The target is an AtaL-like protein from Flavobacteriaceae.

Target sequence: MTNSTIVSNQVKIETTESKLWTLLVDKIRHPEKYISEVLEVEIVSDKDNVVHRKMLIQRGDGKKTIEELITWNEDTGTVMFKMINDPVVNGYVVNQILGTANDLYLDYTMNWFTKDGSPLPKEQMQIAITNACEHTKQIVEEQ

Starting minibinder: EESESVEDLFERIKSILAGMSDKDIKQAMEEFVEEVKKNSKDDKDLLAALAALLIILEYLFIY

Modelled complex:
């Protein structure tokens, strides 16, 4: 096992669990609704509670293809995004619903490592996961 | 043999940051770039650090 970097962020959600779960699942197949930089989405396969997704993303003047295997479990309130076919990094991101109806939270956890064992910048990873988590909170609470 | 230079990575990072609307995140990332330039022992370390940062920047807002 190479040295992984784990960062997480948890936010309180001021809406229903049903709305939150619906948004998290919709984002699997339709990330373009929520992320303006998404140019194209290809669902390579969608079966047995696993989605194989390729996304073409605008990033600055360039473009990037991001490829993931995504699985989810409604009973646990969990969505996992496993990065695949990236030449530099490996790892996953988990979206986790926690708490109760009166005290509902969303946790985003990112666990990544480089394939060559070199370290990733943890503070910048934290900024990324915090921003993603807060963005989801903003969207779901505006619905 | 050289796939990307330090300069190429700086230009890609700069391009991504220029498109950011959140000024606090943009500034935090720019400060990190300066810290990496200051603290890297050689161009190989700098290249590795910038490549890793670019990976993080490319995944911003997609989860």
């Amino acid at each position: 096992m190479t040295n992984s970097t784990i960062v997480s962020n948890q936010v309180k959600i001021e809406t229903t669990e049903s709305k939150l779960w619906t948004l998290l699942v919709d984002k699997i197949r339709h990330p373009e609704k929520y992320i303006s930089e998404v140019l194209e989405v290809e669902i390579v396969s969608d079966k047995d509670n696993v989605v194989h997704r390729k996304m073409l993303i605008q990033r600055g003047d360039g473009k990037k293809t991001i490829e993931e295997l995504i699985t989810w479990n409604e009973d646990t309130g969990t969505v996992m995004f496993k990065m695949i076919n990236d030449p530099v990094v490996n790892g996953y991101v988990v979206n986790q619903i926690l708490g109760t109806a009166n005290d509902l939270y969303l946790d985003y956890t990112m666990n990544w490592f480089t394939k060559d064992g070199s370290p990733l910048p943890k503070e910048q990873m934290q900024i990324a996961i915090t921003n993603a988590c807060e963005h989801t909170k903003q969207i779901v609470e505006e619905q | 043999e050289e796939s990307e230079s330090v300069e190429d990575l700086f230009e890609r990072i700069k391009s991504i940051l220029a498109g950011m609307s959140d000024k606090d995140i943009k500034q935090a990332m720019e400060e990190f770039v300066e810290e990496v330039k200051k603290n890297s022992k050689d161009d190989k370390d700098l290249l590795a650090a910038l490549a890793a940062l670019l990976i993080i920047l490319e995944y911003l807002f997609i989860y």

All structures here are models, and every effect on binding is a computed estimate that no experiment has tested.

The first design makes Y59H in the binder's third helix and performs about as well as the start in silico. Tyr59 rests against target Ile66, Met83 and Trp112 and hydrogen-bonds to target Asp86. Histidine keeps the packing but loses the bond, which suggests that the bond adds little. The starting design remains the incumbent.

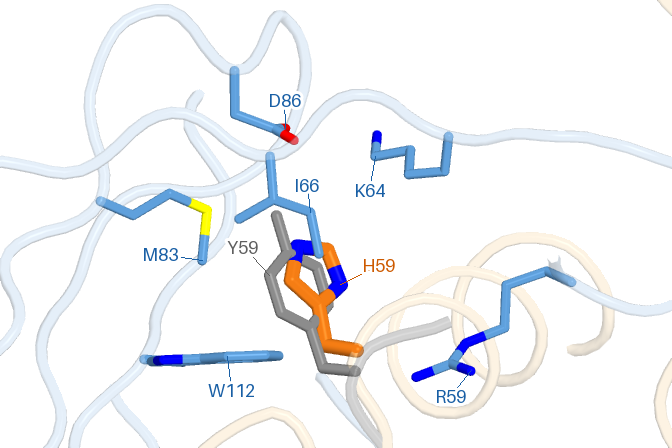
Y59H near target Ile66, Met83, Asp86 and Trp112, with the old side chain gray, the new one orange and target residues blue. Only one of the repeated predictions is pictured each time, with dashes for its possible hydrogen bonds; only those that persist from model to model count as bonds in the text.

Y59R, at the same position, is predicted to improve binding. Arginine keeps tyrosine's nonpolar partners, adds packing against target Lys64 and Val89, and forms a salt bridge with target Asp86. A long stem ending in a positive charge seems to suit this greasy patch with an acidic edge, despite the like charge of nearby Lys64. This design becomes the incumbent.

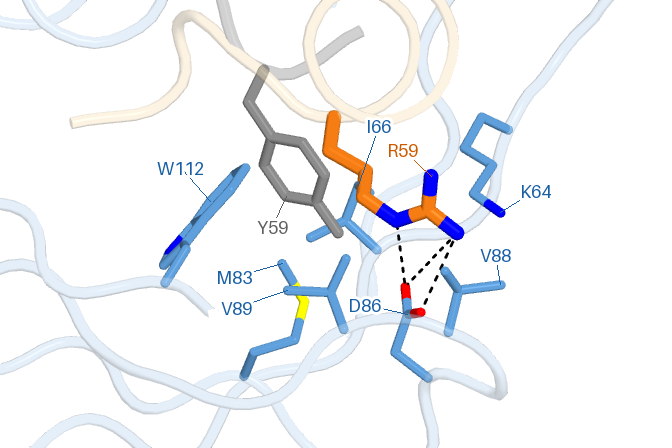
Y59R with target Lys64, Ile66, Met83, Asp86, Val89 and Trp112.

Combining S15K, L57N and Y63Q is expected to reduce affinity sharply. In the incumbent, Ser15 in the first helix hydrogen-bonds to target Asp61, and the backbone of Leu57 in the third bonds to target Arg59. The terminal Tyr63 lies against target Phe81, Val93 and Trp112 and bonds to target Glu68. The variant cannot be placed reliably, so losing that ring is only one possible cause.

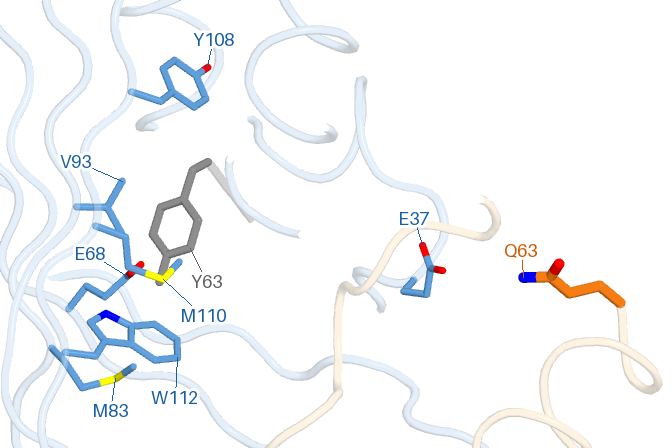
Y63Q overlaid on the earlier design's pose, near target Glu68, Val93, Tyr108 and Trp112.

R59Q is strongly disfavored by the calculation. Glutamine still touches target Met83 and Trp112, but gives up the salt bridge to target Asp86 and the packing on Lys64, Ile66 and Val89. Shorter and uncharged, it probably supplies neither arginine's ion pair nor the broad surface of a ring. The binder keeps Arg59.

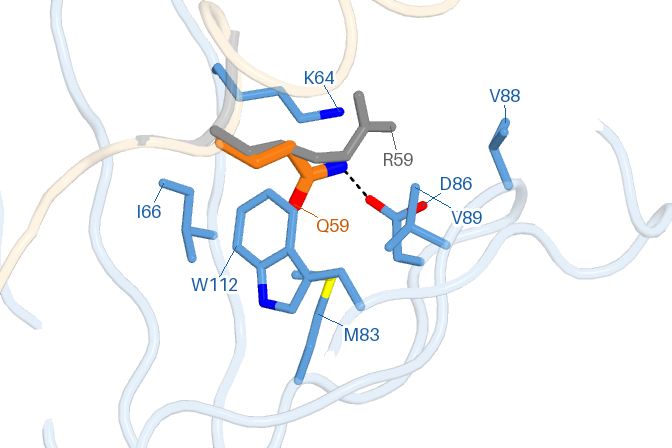
R59Q beside target Lys64, Ile66, Met83, Asp86 and Trp112.

A design carrying G19I, E58L and Y63I underperforms badly in silico. Ile19, in the first helix, gains contact with target Gln58 and Gly60, while Leu58, in the third, loses the backbone bond that Glu58 makes to target Arg59. Ile63 forms backbone bonds to target Lys27 and Thr136 but lacks tyrosine's ring packing and its bond to target Glu68. Binder Ser15 also loses a bond to target Asp61. The losses at the terminus look costly, though no mutation is isolated.

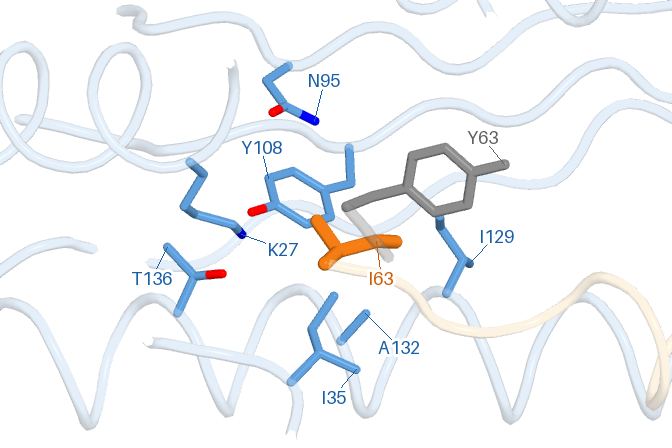
Y63I among target Lys27, Ile35, Tyr108, Ala132 and Thr136.

Together, I55M, E58F and L60I are predicted to impair binding severely. The mutations cluster where the third helix runs into the tail. There, Ile55 sits against target Val88 and Leu120, Leu60 touches target Ala128, and the backbones of Glu58 and Leu60 bond to target Arg59. Reshaped side chains might disturb this arrangement, but the model gives no dependable binding mode to inspect.

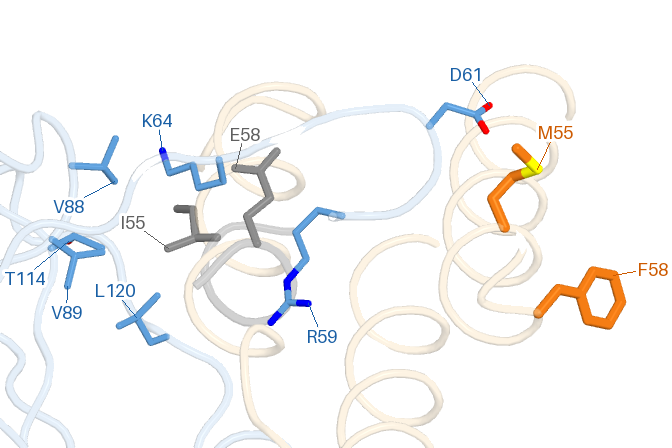
I55M and E58F superposed on the earlier design's pose, near target Arg59, Lys64, Val88 and Leu120.

Pairing S15W with M29Q is expected to hurt considerably. Trp15 lies against target Gly60 in place of serine's hydrogen bonds to the backbone and side chain of target Asp61. In the second helix, Gln29 keeps methionine's contact with target Gln124 and adds a hydrogen bond to it. The visible loss is at position 15, where a small hydroxyl may suit the target loop better, although either mutation could contribute.

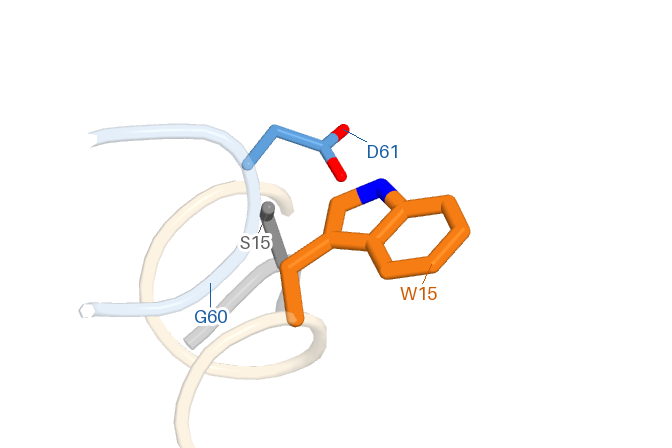
S15W next to target Gly60 and Asp61.

The calculation heavily disfavors L53K, L60M and Y63F as a set. Lysine puts a charge where Leu53, in the third helix, meets target Gln124, and methionine replaces the leucine touching target Ala128. Phenylalanine lacks the hydroxyl that Tyr63 can offer target Glu68. The predicted placement is too uncertain to show which change matters.

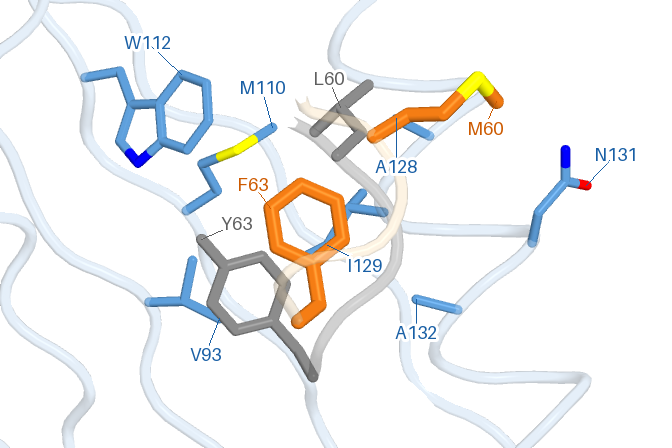
Y63F and L60M with target Val93, Met110, Trp112, Ala128 and Ala132.

The combination M29Y, L60F and I62L is expected to enhance affinity. Tyr29 adds a hydrogen bond to the backbone of target Gln124 and reaches target Ile127. In the tail, Leu60 packs only against target Ala128, whereas Phe60 also meets Met110, Trp112, Ile129 and Ala132, as if filling a hydrophobic pocket that leucine leaves partly empty. Leu62 keeps isoleucine's contact with target Ile35 and extends to Asn131, Ala132 and His135 on a target helix. Each mutation adds contact, so the credit belongs to the set, and all three enter the incumbent.

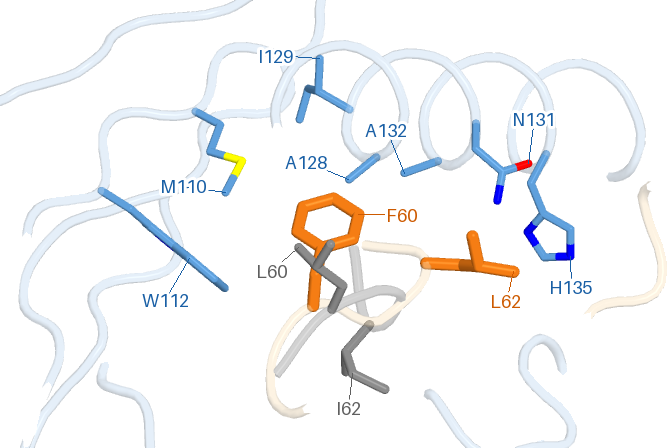
L60F and I62L with target Met110, Trp112, Ala128, Ile129, Asn131, Ala132 and His135.

Adding a hydroxyl through F60Y is predicted to impair binding. Tyr60 hydrogen-bonds to target Asn131, but of phenylalanine's packing partners only Ala128 remains. Binder Tyr63 also loses its packing on target Glu68 and Trp112. The nonpolar pocket probably accommodates the hydroxyl poorly, and the new bond does not appear to compensate. Phe60 stays.

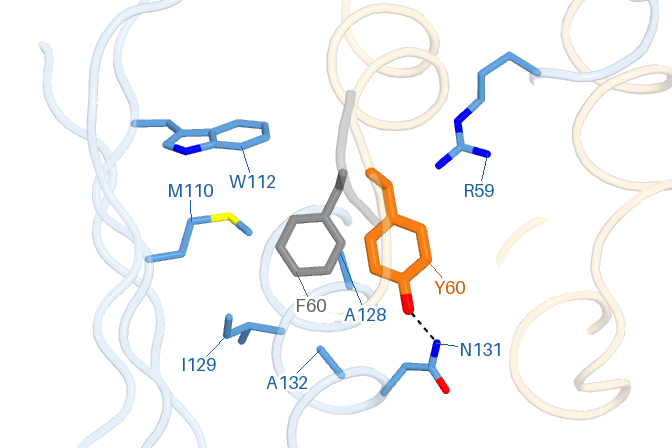
F60Y near target Met110, Trp112, Ala128, Asn131 and Ala132.

With A28S and F32Y, both in the second helix, the design outperforms the incumbent in silico. Ser28 only grazes target Ile127, as alanine does, and Tyr32 leans on target Gln124, as phenylalanine does. Hydroxyls might suit the edge of an interface, but the contacts do not explain the gain. Both mutations are carried forward.

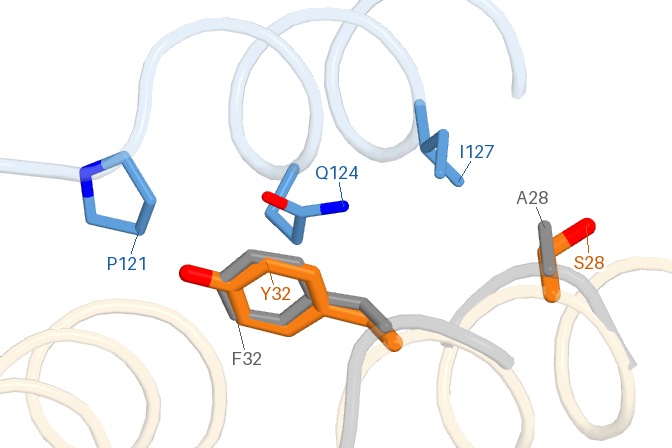
F32Y and A28S beside target Pro121, Gln124 and Ile127.

Introducing A52V, F61G and Y63W is expected to reduce affinity greatly. Valine enlarges a third-helix residue that skims target Pro119, Leu120 and Pro121. Glycine removes the Phe61 ring from target Ile35, Met55 and Glu68 and should make the tail more flexible, while tryptophan adds bulk at the terminus. No trustworthy pose emerges, leaving the cause unresolved.

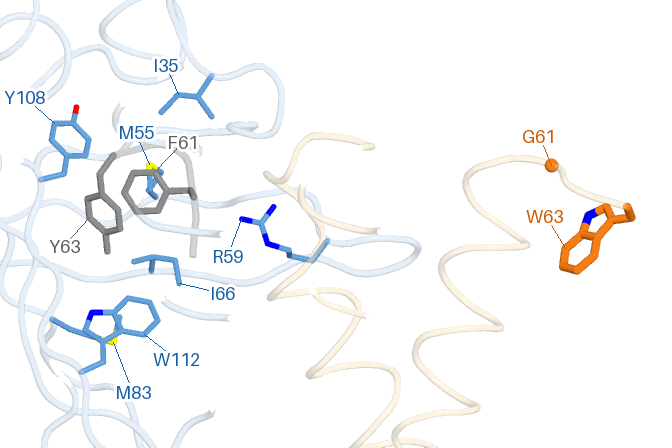
Y63W and F61G mapped onto the earlier design's pose, near target Ile35, Met55, Tyr108 and Trp112.

The design with R12E, D24E and R59H underperforms in silico. Glu12, in the first helix, barely reaches target Arg59, and position 24, in the second, has no lasting contact with either side chain. Binder His59 retains target Ile66 and Trp112 but loses the Asp86 salt bridge and the packing on Lys64 and Val89. That makes R59H the likeliest cause.

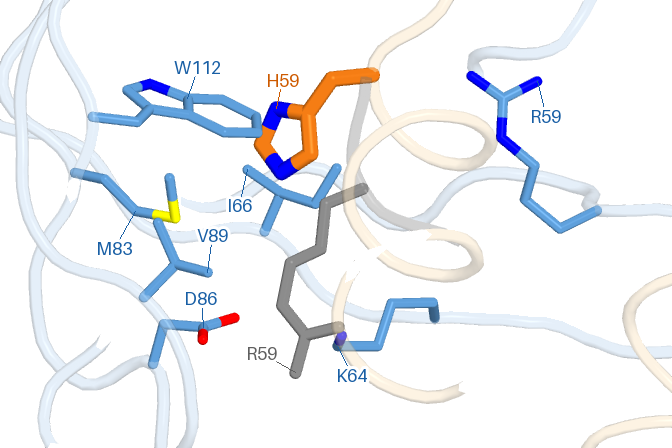
R59H with target Arg59, Lys64, Ile66, Asp86, Val89 and Trp112.

R59H by itself is also expected to hurt. Histidine packs against target Ile66, Met83 and Trp112 with no salt bridge, and the neighboring binder Phe60 loses target Met110 and Trp112. This mutation is therefore enough to produce a predicted loss. It fits the earlier comparisons, in which histidine matches tyrosine and arginine surpasses it, and the incumbent keeps Arg59.

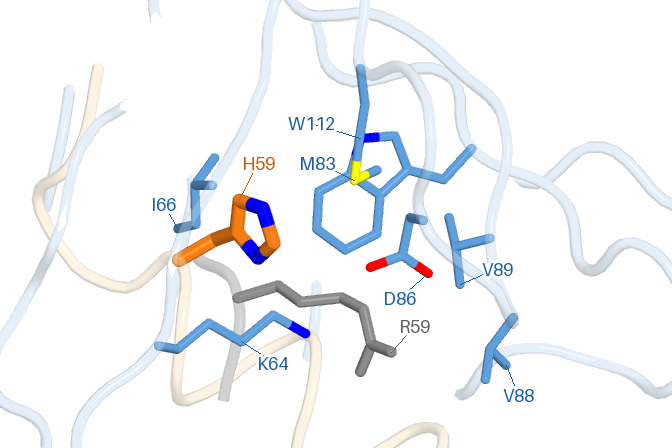
R59H among target Lys64, Ile66, Met83, Asp86 and Trp112.

On its own, Y63W is predicted to impair binding substantially. Trp63 preserves the hydrogen bonds to target Lys27, Tyr108 and Glu68, and although it no longer packs on Glu68, it reaches target Met110, Ile129 and Ala132. These are also partners of binder Phe60, which now loses Met110 and Trp112. The larger ring seems to compete with Phe60 for one pocket, so its extra contacts come at a neighbor's expense. Tyr63 is retained.

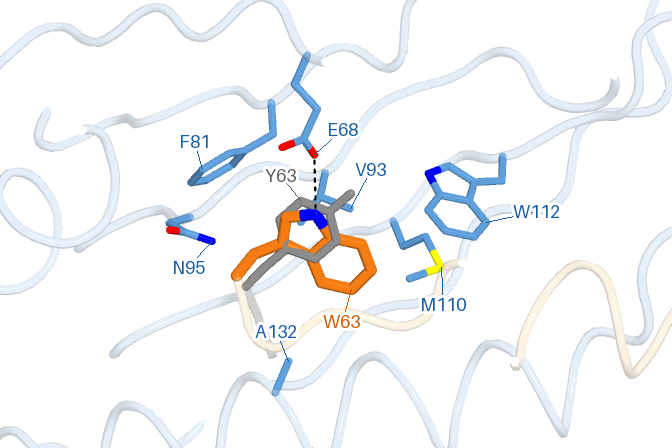
Y63W with target Glu68, Phe81, Val93, Met110, Trp112 and Ala132.

D22S, in the loop between the first two helices, is expected neither to help nor to hurt. Asp22 only brushes target Asn131, and serine makes no consistent contact. The charge apparently matters little at this peripheral site, and the incumbent stands.

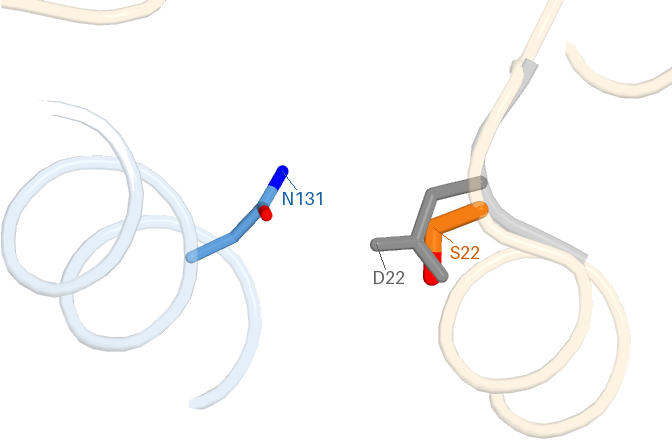
D22S near target Asn131.

Trimming the third helix's isoleucine with I56V leaves predicted affinity about the same. Valine keeps target Pro121 and Met125 and loses only Gln124. A smaller branched, nonpolar side chain seems sufficient here, but with no gain, Ile56 stays.

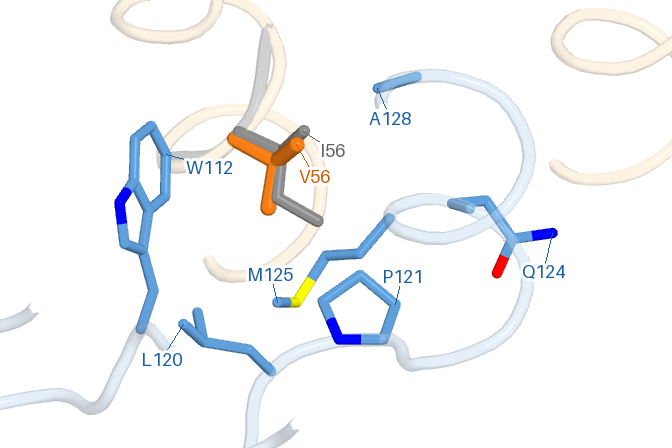
I56V beside target Pro121, Gln124 and Met125.

D24E with R59H is disfavored by the calculation. Glu24 stays clear of the target, like the aspartate it replaces. His59 again lacks the salt bridge to target Asp86, and binder Phe60 again loses target Met110 and Trp112. The pattern repeats that of R59H alone, with no sign of rescue by D24E.

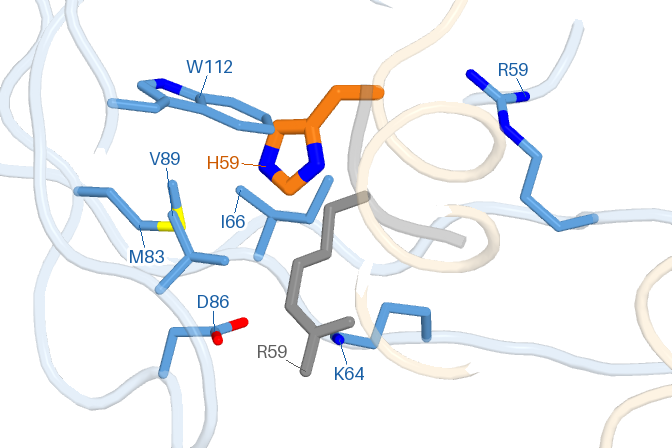
R59H near target Lys64, Ile66, Met83, Asp86, Val89 and Trp112.

The best design overall carries A28S, M29Y, F32Y, Y59R, L60F and I62L. It far outperforms the start in silico, and its interface is modeled with confidence.

Final sequence: EESESVEDLFERIKSILAGMSDKDIKQSYEEYVEEVKKNSKDDKDLLAALAALLIILERFFLY

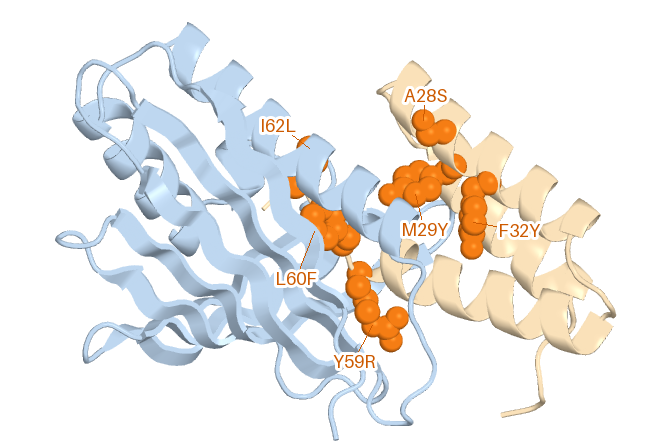
The final complex, with the target pale blue, the binder pale orange and side chains that differ from the start as orange spheres.

Against this target, the predictions favor an interface carried by the end of the binder's third helix and its tail. At binder position 59 they prefer arginine, which packs across target Ile66, Val89 and Trp112 and pairs with Asp86. At 60 they prefer phenylalanine, in the nonpolar pocket formed by target Met110, Trp112, Ala128, Ile129 and Ala132. At 63 they prefer tyrosine, whose ring meets target Phe81 and Val93 without crowding Phe60 and which hydrogen-bonds to target Glu68. Phe61 and Leu62 add hydrophobic packing around target Ile35, though neither is tested alone.

Elsewhere, the favored design has a small hydrogen-bonding Ser15 at target Asp61, and Ser28, Tyr29 and Tyr32 facing the target helix that bears Gln124 and Ile127. Support for these comes only from combined mutations. Binder position 56 accepts isoleucine or valine, and position 22 accepts aspartate or serine.

The calculations argue against replacing binder Arg59 with histidine or especially glutamine, adding a hydroxyl to Phe60, or enlarging Tyr63 to tryptophan. Every design that replaces Tyr63 fares much worse in silico, though most carry other mutations too. An added hydrogen bond or a larger ring is not favored here when it costs the packing of Phe60.